Designing a helical minibinder against a betaproteobacterial cupin

A binder at this site had to cover greasy side chains and satisfy polar groups lying right beside them. The target, a cupin type-2 domain-containing protein from Betaproteobacteria, presented a loop bearing P36, L37 and V39, a helical stretch with W89 and L93 among charged neighbours, and strand residues G40 and Y42 offering hydrogen bonds. All structures and binding effects described here were computed, and none was measured.

Target sequence: MEHPKGYVRRIVTGHDAEGNAIVTHDGAAPSVHSNPLRVGFYLTNLWHTDAMPAPIDNSPDTTSRPLQLEPPKNGTVVRIIEFGPEGEWLHKLAQNEAKSVFGSMGTNKASTYEAGAHPLMHRTETVDYAVVLEGEIYLVLDKEERLMKQGDFLVERGTNHAWSNRSGKPCKMLFVLIDGKFDPEIQKRF

Starting binder, 63 residues in three helices: MSEEDKEILKILKKFLKEIMKDPELREEAYERMYDDFESMLEFNPNNELAQGAKKVLDEVKNS

Predicted starting complex, target first:
Amino acid sequence: MEHPKGYVRRIVTGHDAEGNAIVTHDGAAPSVHSNPLRVGFYLTNLWHTDAMPAPIDNSPDTTSRPLQLEPPKNGTVVRIIEFGPEGEWLHKLAQNEAKSVFGSMGTNKASTYEAGAHPLMHRTETVDYAVVLEGEIYLVLDKEERLMKQGDFLVERGTNHAWSNRSGKPCKMLFVLIDGKFDPEIQKRF
Amino acid sequence: MSEEDKEILKILKKFLKEIMKDPELREEAYERMYDDFESMLEFNPNNELAQGAKKVLDEVKNS
């Protein structure tokens, strides 16, 4: 069965009035975001937590909120991103145009693009857990790159980075972003 | 439509005009973008940004 791009079946559990485990949501995750300038890019938010320890409650669907790249303060966000093959036109973005791409994801301040770098270089004050679910993609850092293939796992500690799909096929990745706090000695250098 | 969406459509139109000057890139870009915008609309027919993007693609193709 074919689904539109960005489709993820999401199952969410909770508790009934008597404390029994139940399914509260089962269906297409509704929070799907895309950008015409990023051909084949689809960001599907799956859940948010708004505190640590995470509340275990019967809150409404936590994805019913405006898109924000960063997680809630002291919280988390989990999402699946589909990256289409990178188009050559992406590298023609000027700095202000790259900021507009991130603005559509609720933050233009995350963009760190400078001339000569990947146009979608960015940074968030988070520790991220990420895994390639399907396909392959390059992790681009300031001075080096790494090809990640299906099953490869990343712990990303607030580093400046971009994702570059140079294959010819879509890449799907799972991300968990955890709100963090930079060591001031590291933060002062960027 | 938001200010961010309007800016994205402006940028898209600029890049499409440059892309359409290259015959090989034009064919690839048209097919991939059209498929992408259709998929966005399949997910949500009321996606104003996708509707606008498709219109921009049609405008540039026909000019």
């Amino acid at each position: 069965m074919e689904h539109p791009k960005g489709y993820v079946r999401r199952i969410v559990t909770g508790h009934d009035a008597e404390g029994n485990a139940i399914v509260t949501h089962d269906g297409a995750a509704p929070s799907v975001h895309s950008n015409p300038l990023r051909v084949g890019f689809y960001l599907t938010n799956l859940w948010h937590t708004d505190a640590m320890p995470a509340p275990i409650d019967n809150s409404p669907d936590t994805t019913s909120r405006p898109l924000q790249l960063e997680p809630p303060k002291n919280g988390t966000v989990v999402r699946i991103i589909e990256f289409g093959p990178e188009g050559e036109w992406l590298h023609k973005l000027a700095q202000n145009e790259a900021k507009s791409v991130f603005g559509s994801m609720g933050t233009n301040k995350a963009s760190t693009y400078e001339a000569g770098a990947h146009p979608l270089m960015h940074r968030t004050e988070t520790v991220d857990y990420a895994v390639v679910l399907e396909g392959e993609i390059y992790l681009v850092l300031d001075k080096e790159e790494r090809l990640m293939k299906q099953g490869d796992f990343l712990v990303e500690r607030g580093t400046n980075h971009a994702w570059s799909n140079r294959s010819g096929k879509p890449c799907k990745m799972l991300f968990v972003l955890i709100d963090g706090k930079f060591d001031p000695e590291i933060q002062k250098r960027f | 439509m938001s200010e961010e969406d309007k800016e994205i459509l402006k940028i898209l139109k600029k890049f499409l005009k440059e892309i359409m000057k290259d015959p090989e890139l034009r064919e690839e870009a048209y097919e991939r973008m059209y498929d992408d915008f259709e998929s966005m609309l399949e997910f949500n027919p009321n996606n104003e940004l996708a509707q606008g993007a498709k219109k921009v693609l049609d405008e540039v193709k026909n000019s």

Each trial made one mutation in the parent sequence, meaning the best design up to that point, and was judged against it.

Trial 1 made D36L in the binder's second helix. The aspartate had formed a salt bridge with target K5, hydrogen-bonded to Y42 and the G40 backbone, and lain against V39. What D36L produced was much weaker predicted binding. The complex could not be modelled with confidence, probably because leucine has neither the charge nor the oxygens that served this polar patch. The mutation was dropped.

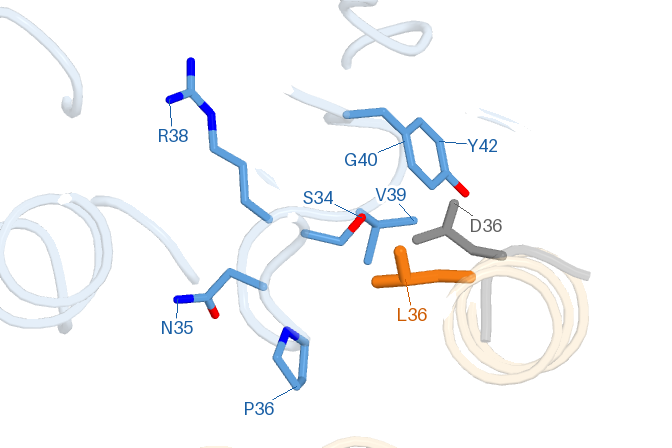
D36L near target V39, G40 and Y42, with the old side chain in gray, the new one in orange and the target's residues in blue. Only one of the repeated predictions is pictured each time, with dashes for its possible hydrogen bonds; a bond that most other predictions lack is treated as absent in the text.

Trial 2 made E4I in the first helix, where the glutamate only grazed target G103. Following E4I, the binder was predicted to bind about as strongly as before. Isoleucine made the same marginal contact, suggesting that there was little here for a hydrophobic side chain to bury. The parent sequence stood.

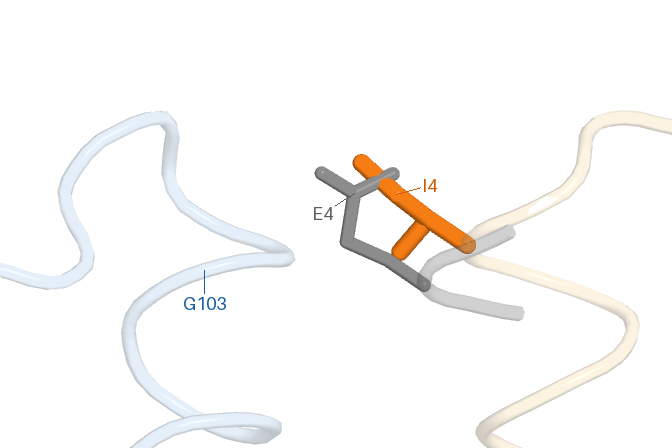
E4I beside target G103.

Trial 3 made R32L in the second helix. The arginine had rested against target V39 and hydrogen-bonded to the P85 backbone. The substitution was roughly neutral for predicted affinity. Leucine lost the hydrogen bond and hardly reached V39, so neither interaction seemed essential in this design. R32 was retained.

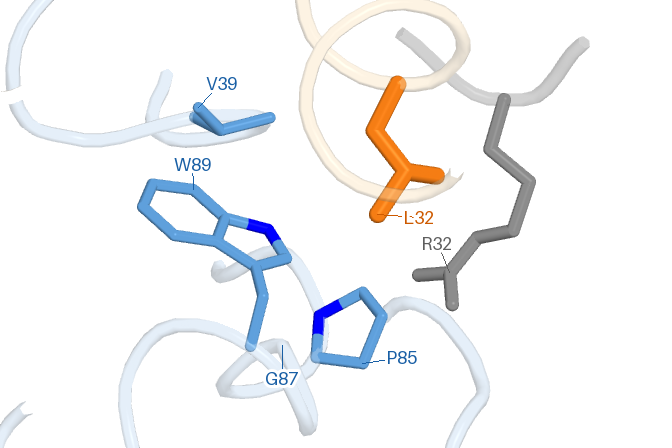
R32L with target V39, P85 and W89.

Trial 4 made I8W in the first helix, replacing a side chain that sat against target N35, P36 and L37. What I8W did to modelled binding was weaken it. Tryptophan kept N35 but traded P36 and L37 for S100, V101 and S104, while binder L12 picked up P36 and binder R32 reached W89. The ring may have been too large to lie along the loop as isoleucine did, and it was not kept.

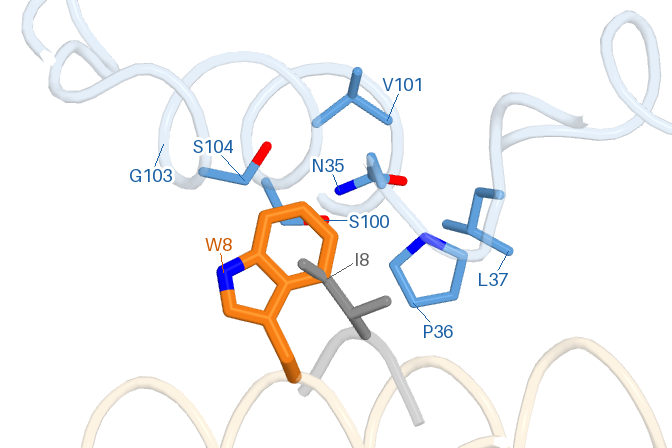
I8W among target N35, P36, L37, S100, V101 and S104.

Trial 5 made S39N in the second helix. The serine had touched target K5 and hydrogen-bonded to its backbone. The predicted result was essentially unaltered binding. Asparagine preserved that bond, added one to Y42 and touched P4, and binder F43 gained K5 and G6. The extra contacts brought no evident benefit, perhaps because an exposed hydrogen bond merely replaces one to water. Serine stayed.

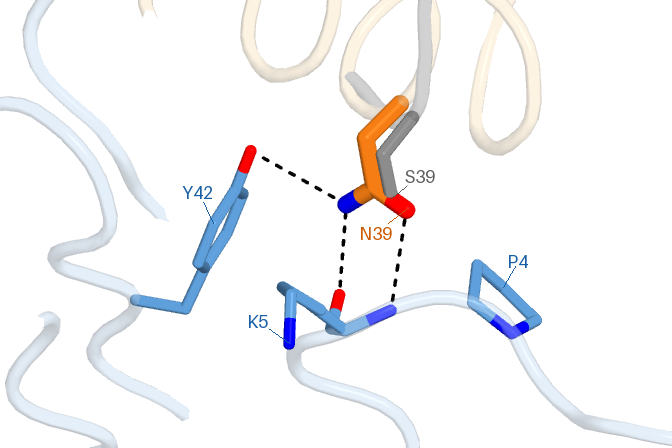
S39N with target P4, K5 and Y42.

Trial 6 made D35S, at a second-helix position that just brushed target K5. With serine there, the binder was expected to hold the target about as well as before. The new residue had no lasting contact with the target, and the aspartate had apparently contributed little despite the nearby lysine. The parent sequence was unchanged.

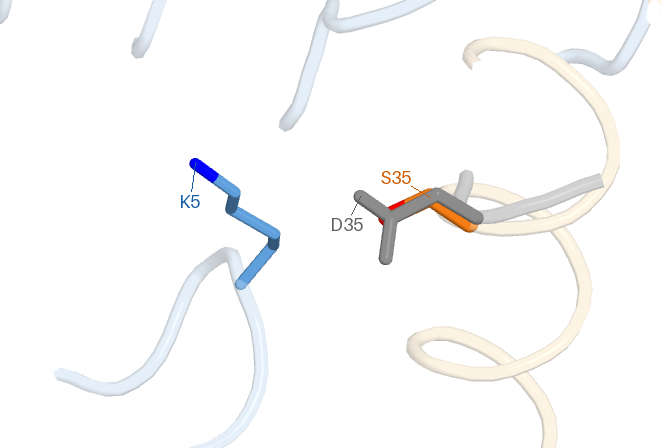
D35S near target K5.

Trial 7 made M33F in the second helix, where methionine lay against target V39 and W89. The substitution enhanced predicted affinity. Phenylalanine touched the same residues, while binder L12 gained P36 and binder R32 gained W89. Those side gains had also accompanied I8W, so the likelier explanation was the ring itself, which could fill this hydrophobic space with less flexibility to lose than methionine. M33F entered the parent sequence.

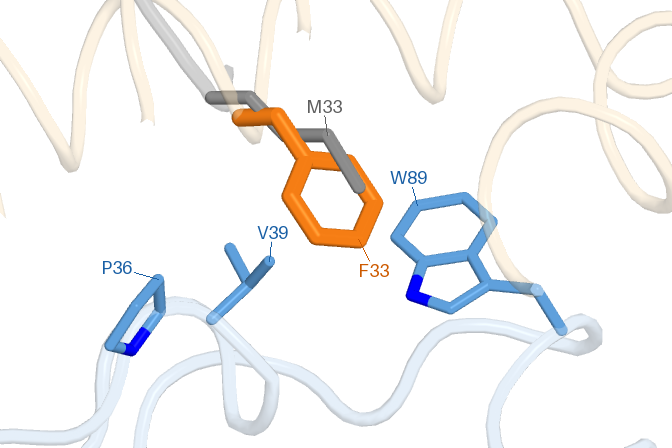
M33F with target P36, V39 and W89.

Trial 8 made I19L in the first helix, where isoleucine met target W89. In the model, the mutation left binding much as it was. Leucine also met W89, suggesting that the branching of the side chain mattered little. I19 remained.

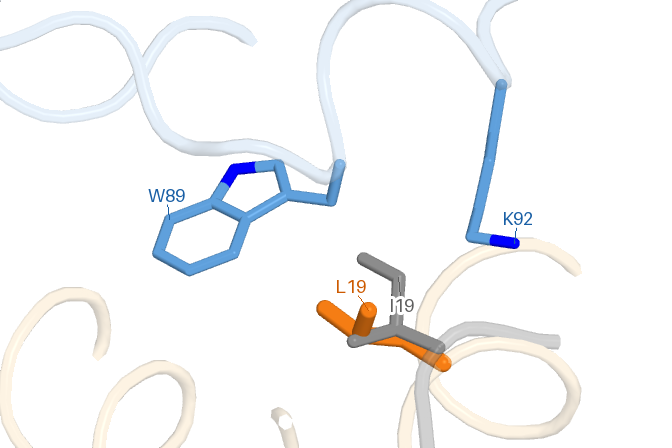
I19L near target W89 and K92.

Trial 9 made D36V. In the current parent sequence, the aspartate no longer bridged to target K5 but still touched V39 and hydrogen-bonded to G40 and Y42. What D36V produced was far weaker predicted binding, with no reliable placement of the binder. Valine cannot make side-chain hydrogen bonds, and its branching suits a helix poorly, so both may have counted against it. It was discarded.

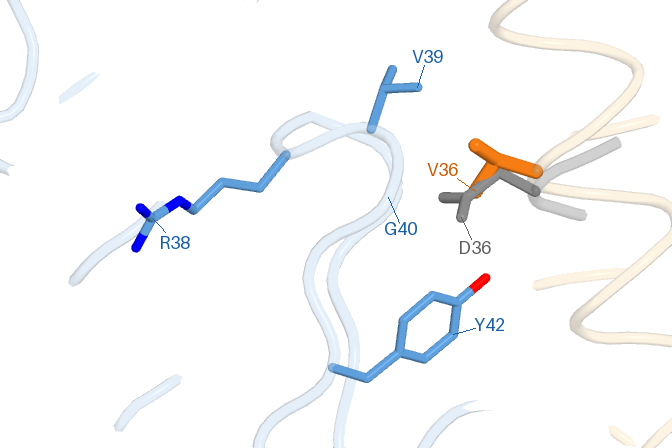
D36V near target V39, G40 and Y42.

Trial 10 made D36L again, now alongside F33, replacing the same aspartate bonded to target G40 and Y42. Following the mutation, the binder was predicted to bind more weakly, though the drop was smaller than in trial 1. Leucine lay against P36, V39 and Y42 without hydrogen bonds. Binder S39 gained Y42 but lost its bond to the K5 backbone, M40 lost Y42, and F43 lost P4. Hydrophobic contact apparently could not replace the polar network, and D36 stayed.

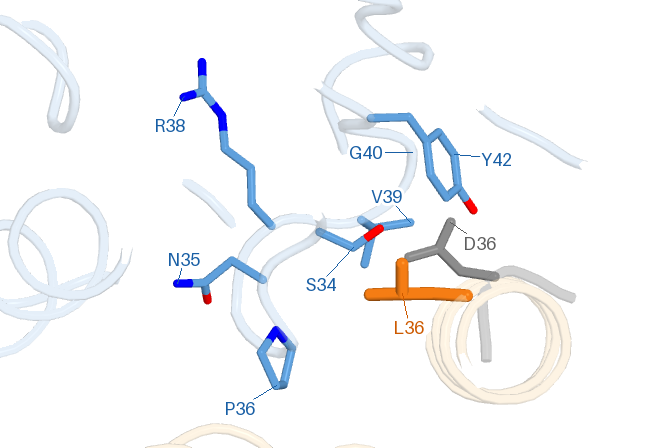
D36L with target P36, V39, G40 and Y42.

Trial 11 made E28M in the second helix, where the glutamate leaned on target W89. The substitution reduced computed affinity. Methionine left W89 and only skimmed E88, and binder I8 lost L37. A nonpolar side chain may have been ill suited to this edge of the interface, and the mutation was set aside.

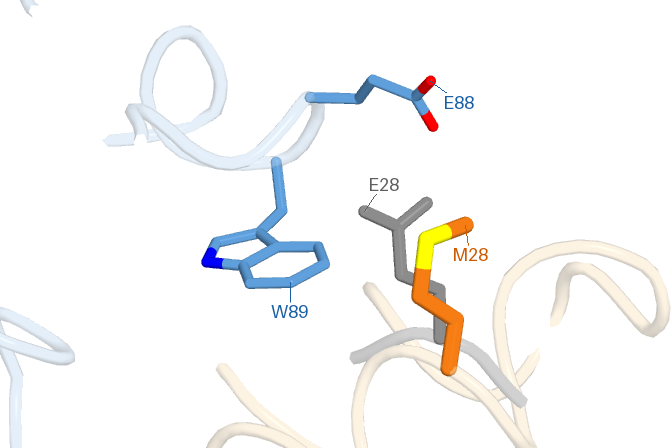
E28M near target E88 and W89.

Trial 12 made A53M in the third helix, where alanine sat against target P36. What A53M did to predicted binding was weaken it severely. No dependable bound arrangement emerged, so there were no new contacts to read. Most plausibly, the space beside the proline had room only for something small. Alanine was kept.

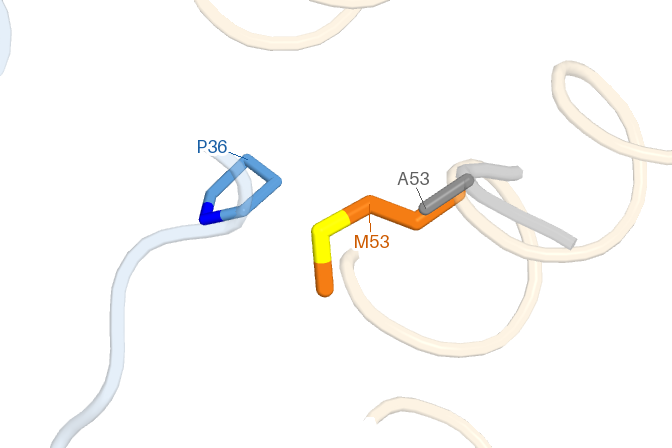
A53M beside target P36.

Trial 13 made E28F, again replacing the glutamate next to target W89. The modelled outcome was weaker binding. Phenylalanine did maintain contact with W89, so the contacts did not explain the loss. Taken with E28M, it hinted that glutamate's charge or polarity mattered here, and E28 remained.

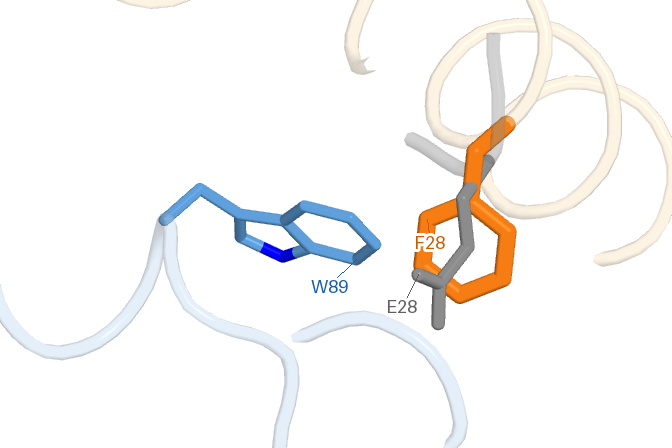
E28F beside target W89.

Trial 14 made I19V, shortening the first-helix side chain that touched target W89. Afterwards the binder was predicted to bind about as strongly as the parent sequence. Valine still reached W89, and together with I19L this suggested that several aliphatic residues would serve. The mutation was not carried forward.

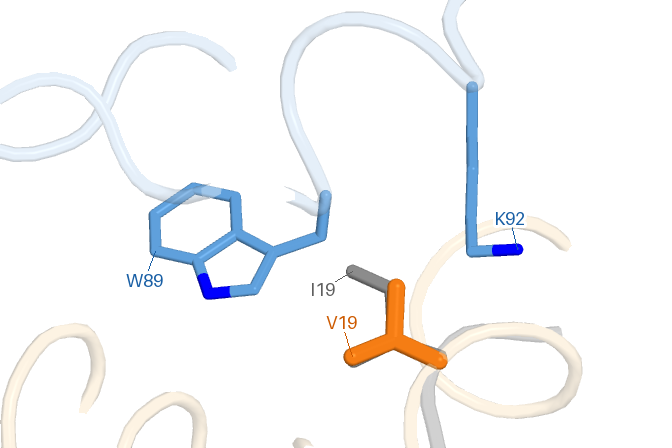
I19V near target W89 and K92.

Trial 15 made R32W. The arginine now lay against target V39, P85 and W89 and hydrogen-bonded to the P85 backbone. The substitution lowered predicted affinity. Tryptophan kept those neighbours and added E86 and G87, but lost the hydrogen bond. Since leucine had given up that bond without cost in the starting design, the rigid bulk of the ring was a likelier cause. R32 stayed.

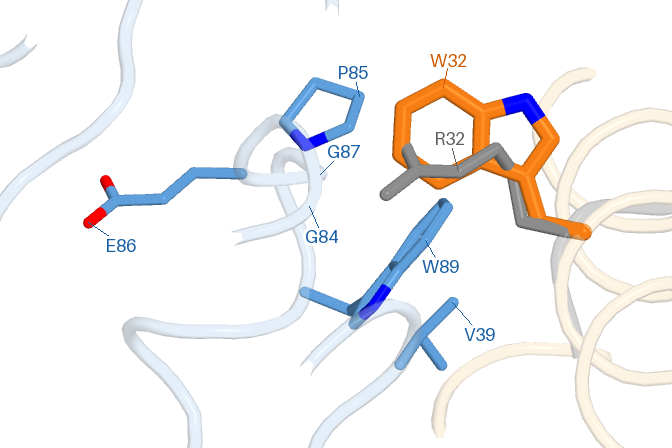
R32W among target V39, P85, E86, G87 and W89.

Trial 16 made M40E in the second helix, where methionine touched target S34 and Y42. What M40E did to computed binding was strengthen it. Glutamate itself made no persistent target contact. Elsewhere, binder D22 formed a salt bridge with K92 and binder F15 gained E97, while I8 lost L37 and D36 loosened its contact with Y42, keeping only its side-chain hydrogen bond there. The benefit seemed indirect, perhaps from the binder settling toward the target's helical stretch. M40E joined M33F in the parent sequence.

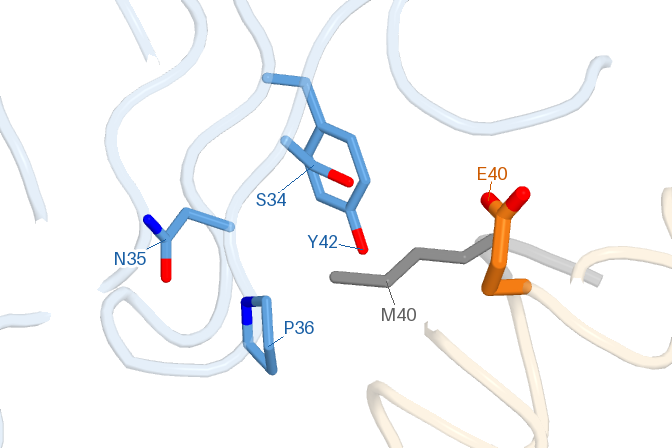
M40E near target S34, P36 and Y42.

Trial 17 made F37Y in the second helix, where the ring lay against target P36. What F37Y produced was tighter predicted binding. Tyrosine preserved that contact and hydrogen-bonded to the P36 backbone, while binder I11 gained S100 and binder R32 lost V39. The hydroxyl probably helped by satisfying a backbone carbonyl from a ring that was already in position. The mutation was kept.

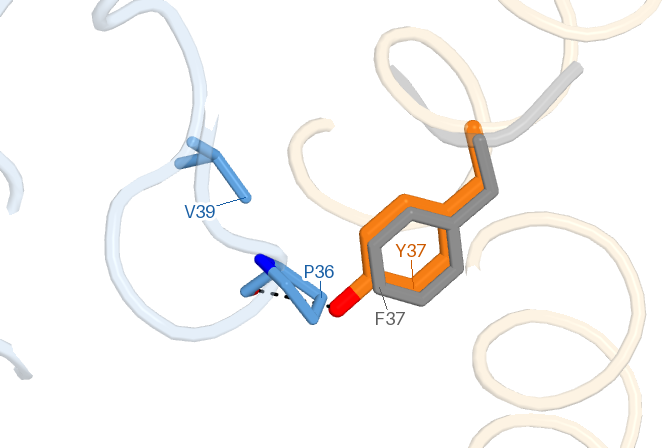
F37Y with target P36 and V39.

The best design was therefore M33F+M40E+F37Y. It was predicted to bind far better than the starting binder, with a confidently modelled interface.

Final sequence: MSEEDKEILKILKKFLKEIMKDPELREEAYERFYDDYESELEFNPNNELAQGAKKVLDEVKNS

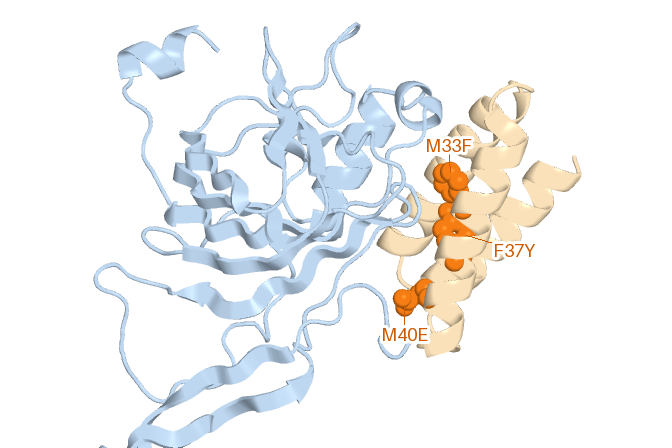
The whole final complex, with the target in pale blue, the binder in pale orange and the side chains that differ from the start as orange spheres.

Overall, the predictions favored close hydrophobic cover of two target patches. Around P36 and L37, that came from binder I8, I11, L12, F15, Y37, L49 and A53, with isoleucine preferred to tryptophan at 8 and alanine strongly preferred to methionine at 53. Around V39 and W89, they favored phenylalanine at binder position 33, supported by F15, L25, A29 and any of isoleucine, leucine or valine at 19.

Among polar residues, the predictions favored aspartate at binder position 36 to bond with target G40 and Y42, tyrosine at 37 to reach the P36 backbone, and glutamate at 28 and 40. Binder D22 paired with target K92, although it was never varied, and positions 4, 35 and 39 were indifferent to the changes tried. The choices to avoid, by these predictions, were hydrophobic replacements for D36 or E28 and large side chains at 8 or 53, along with tryptophan at 32, where even a wider spread of contacts did not help.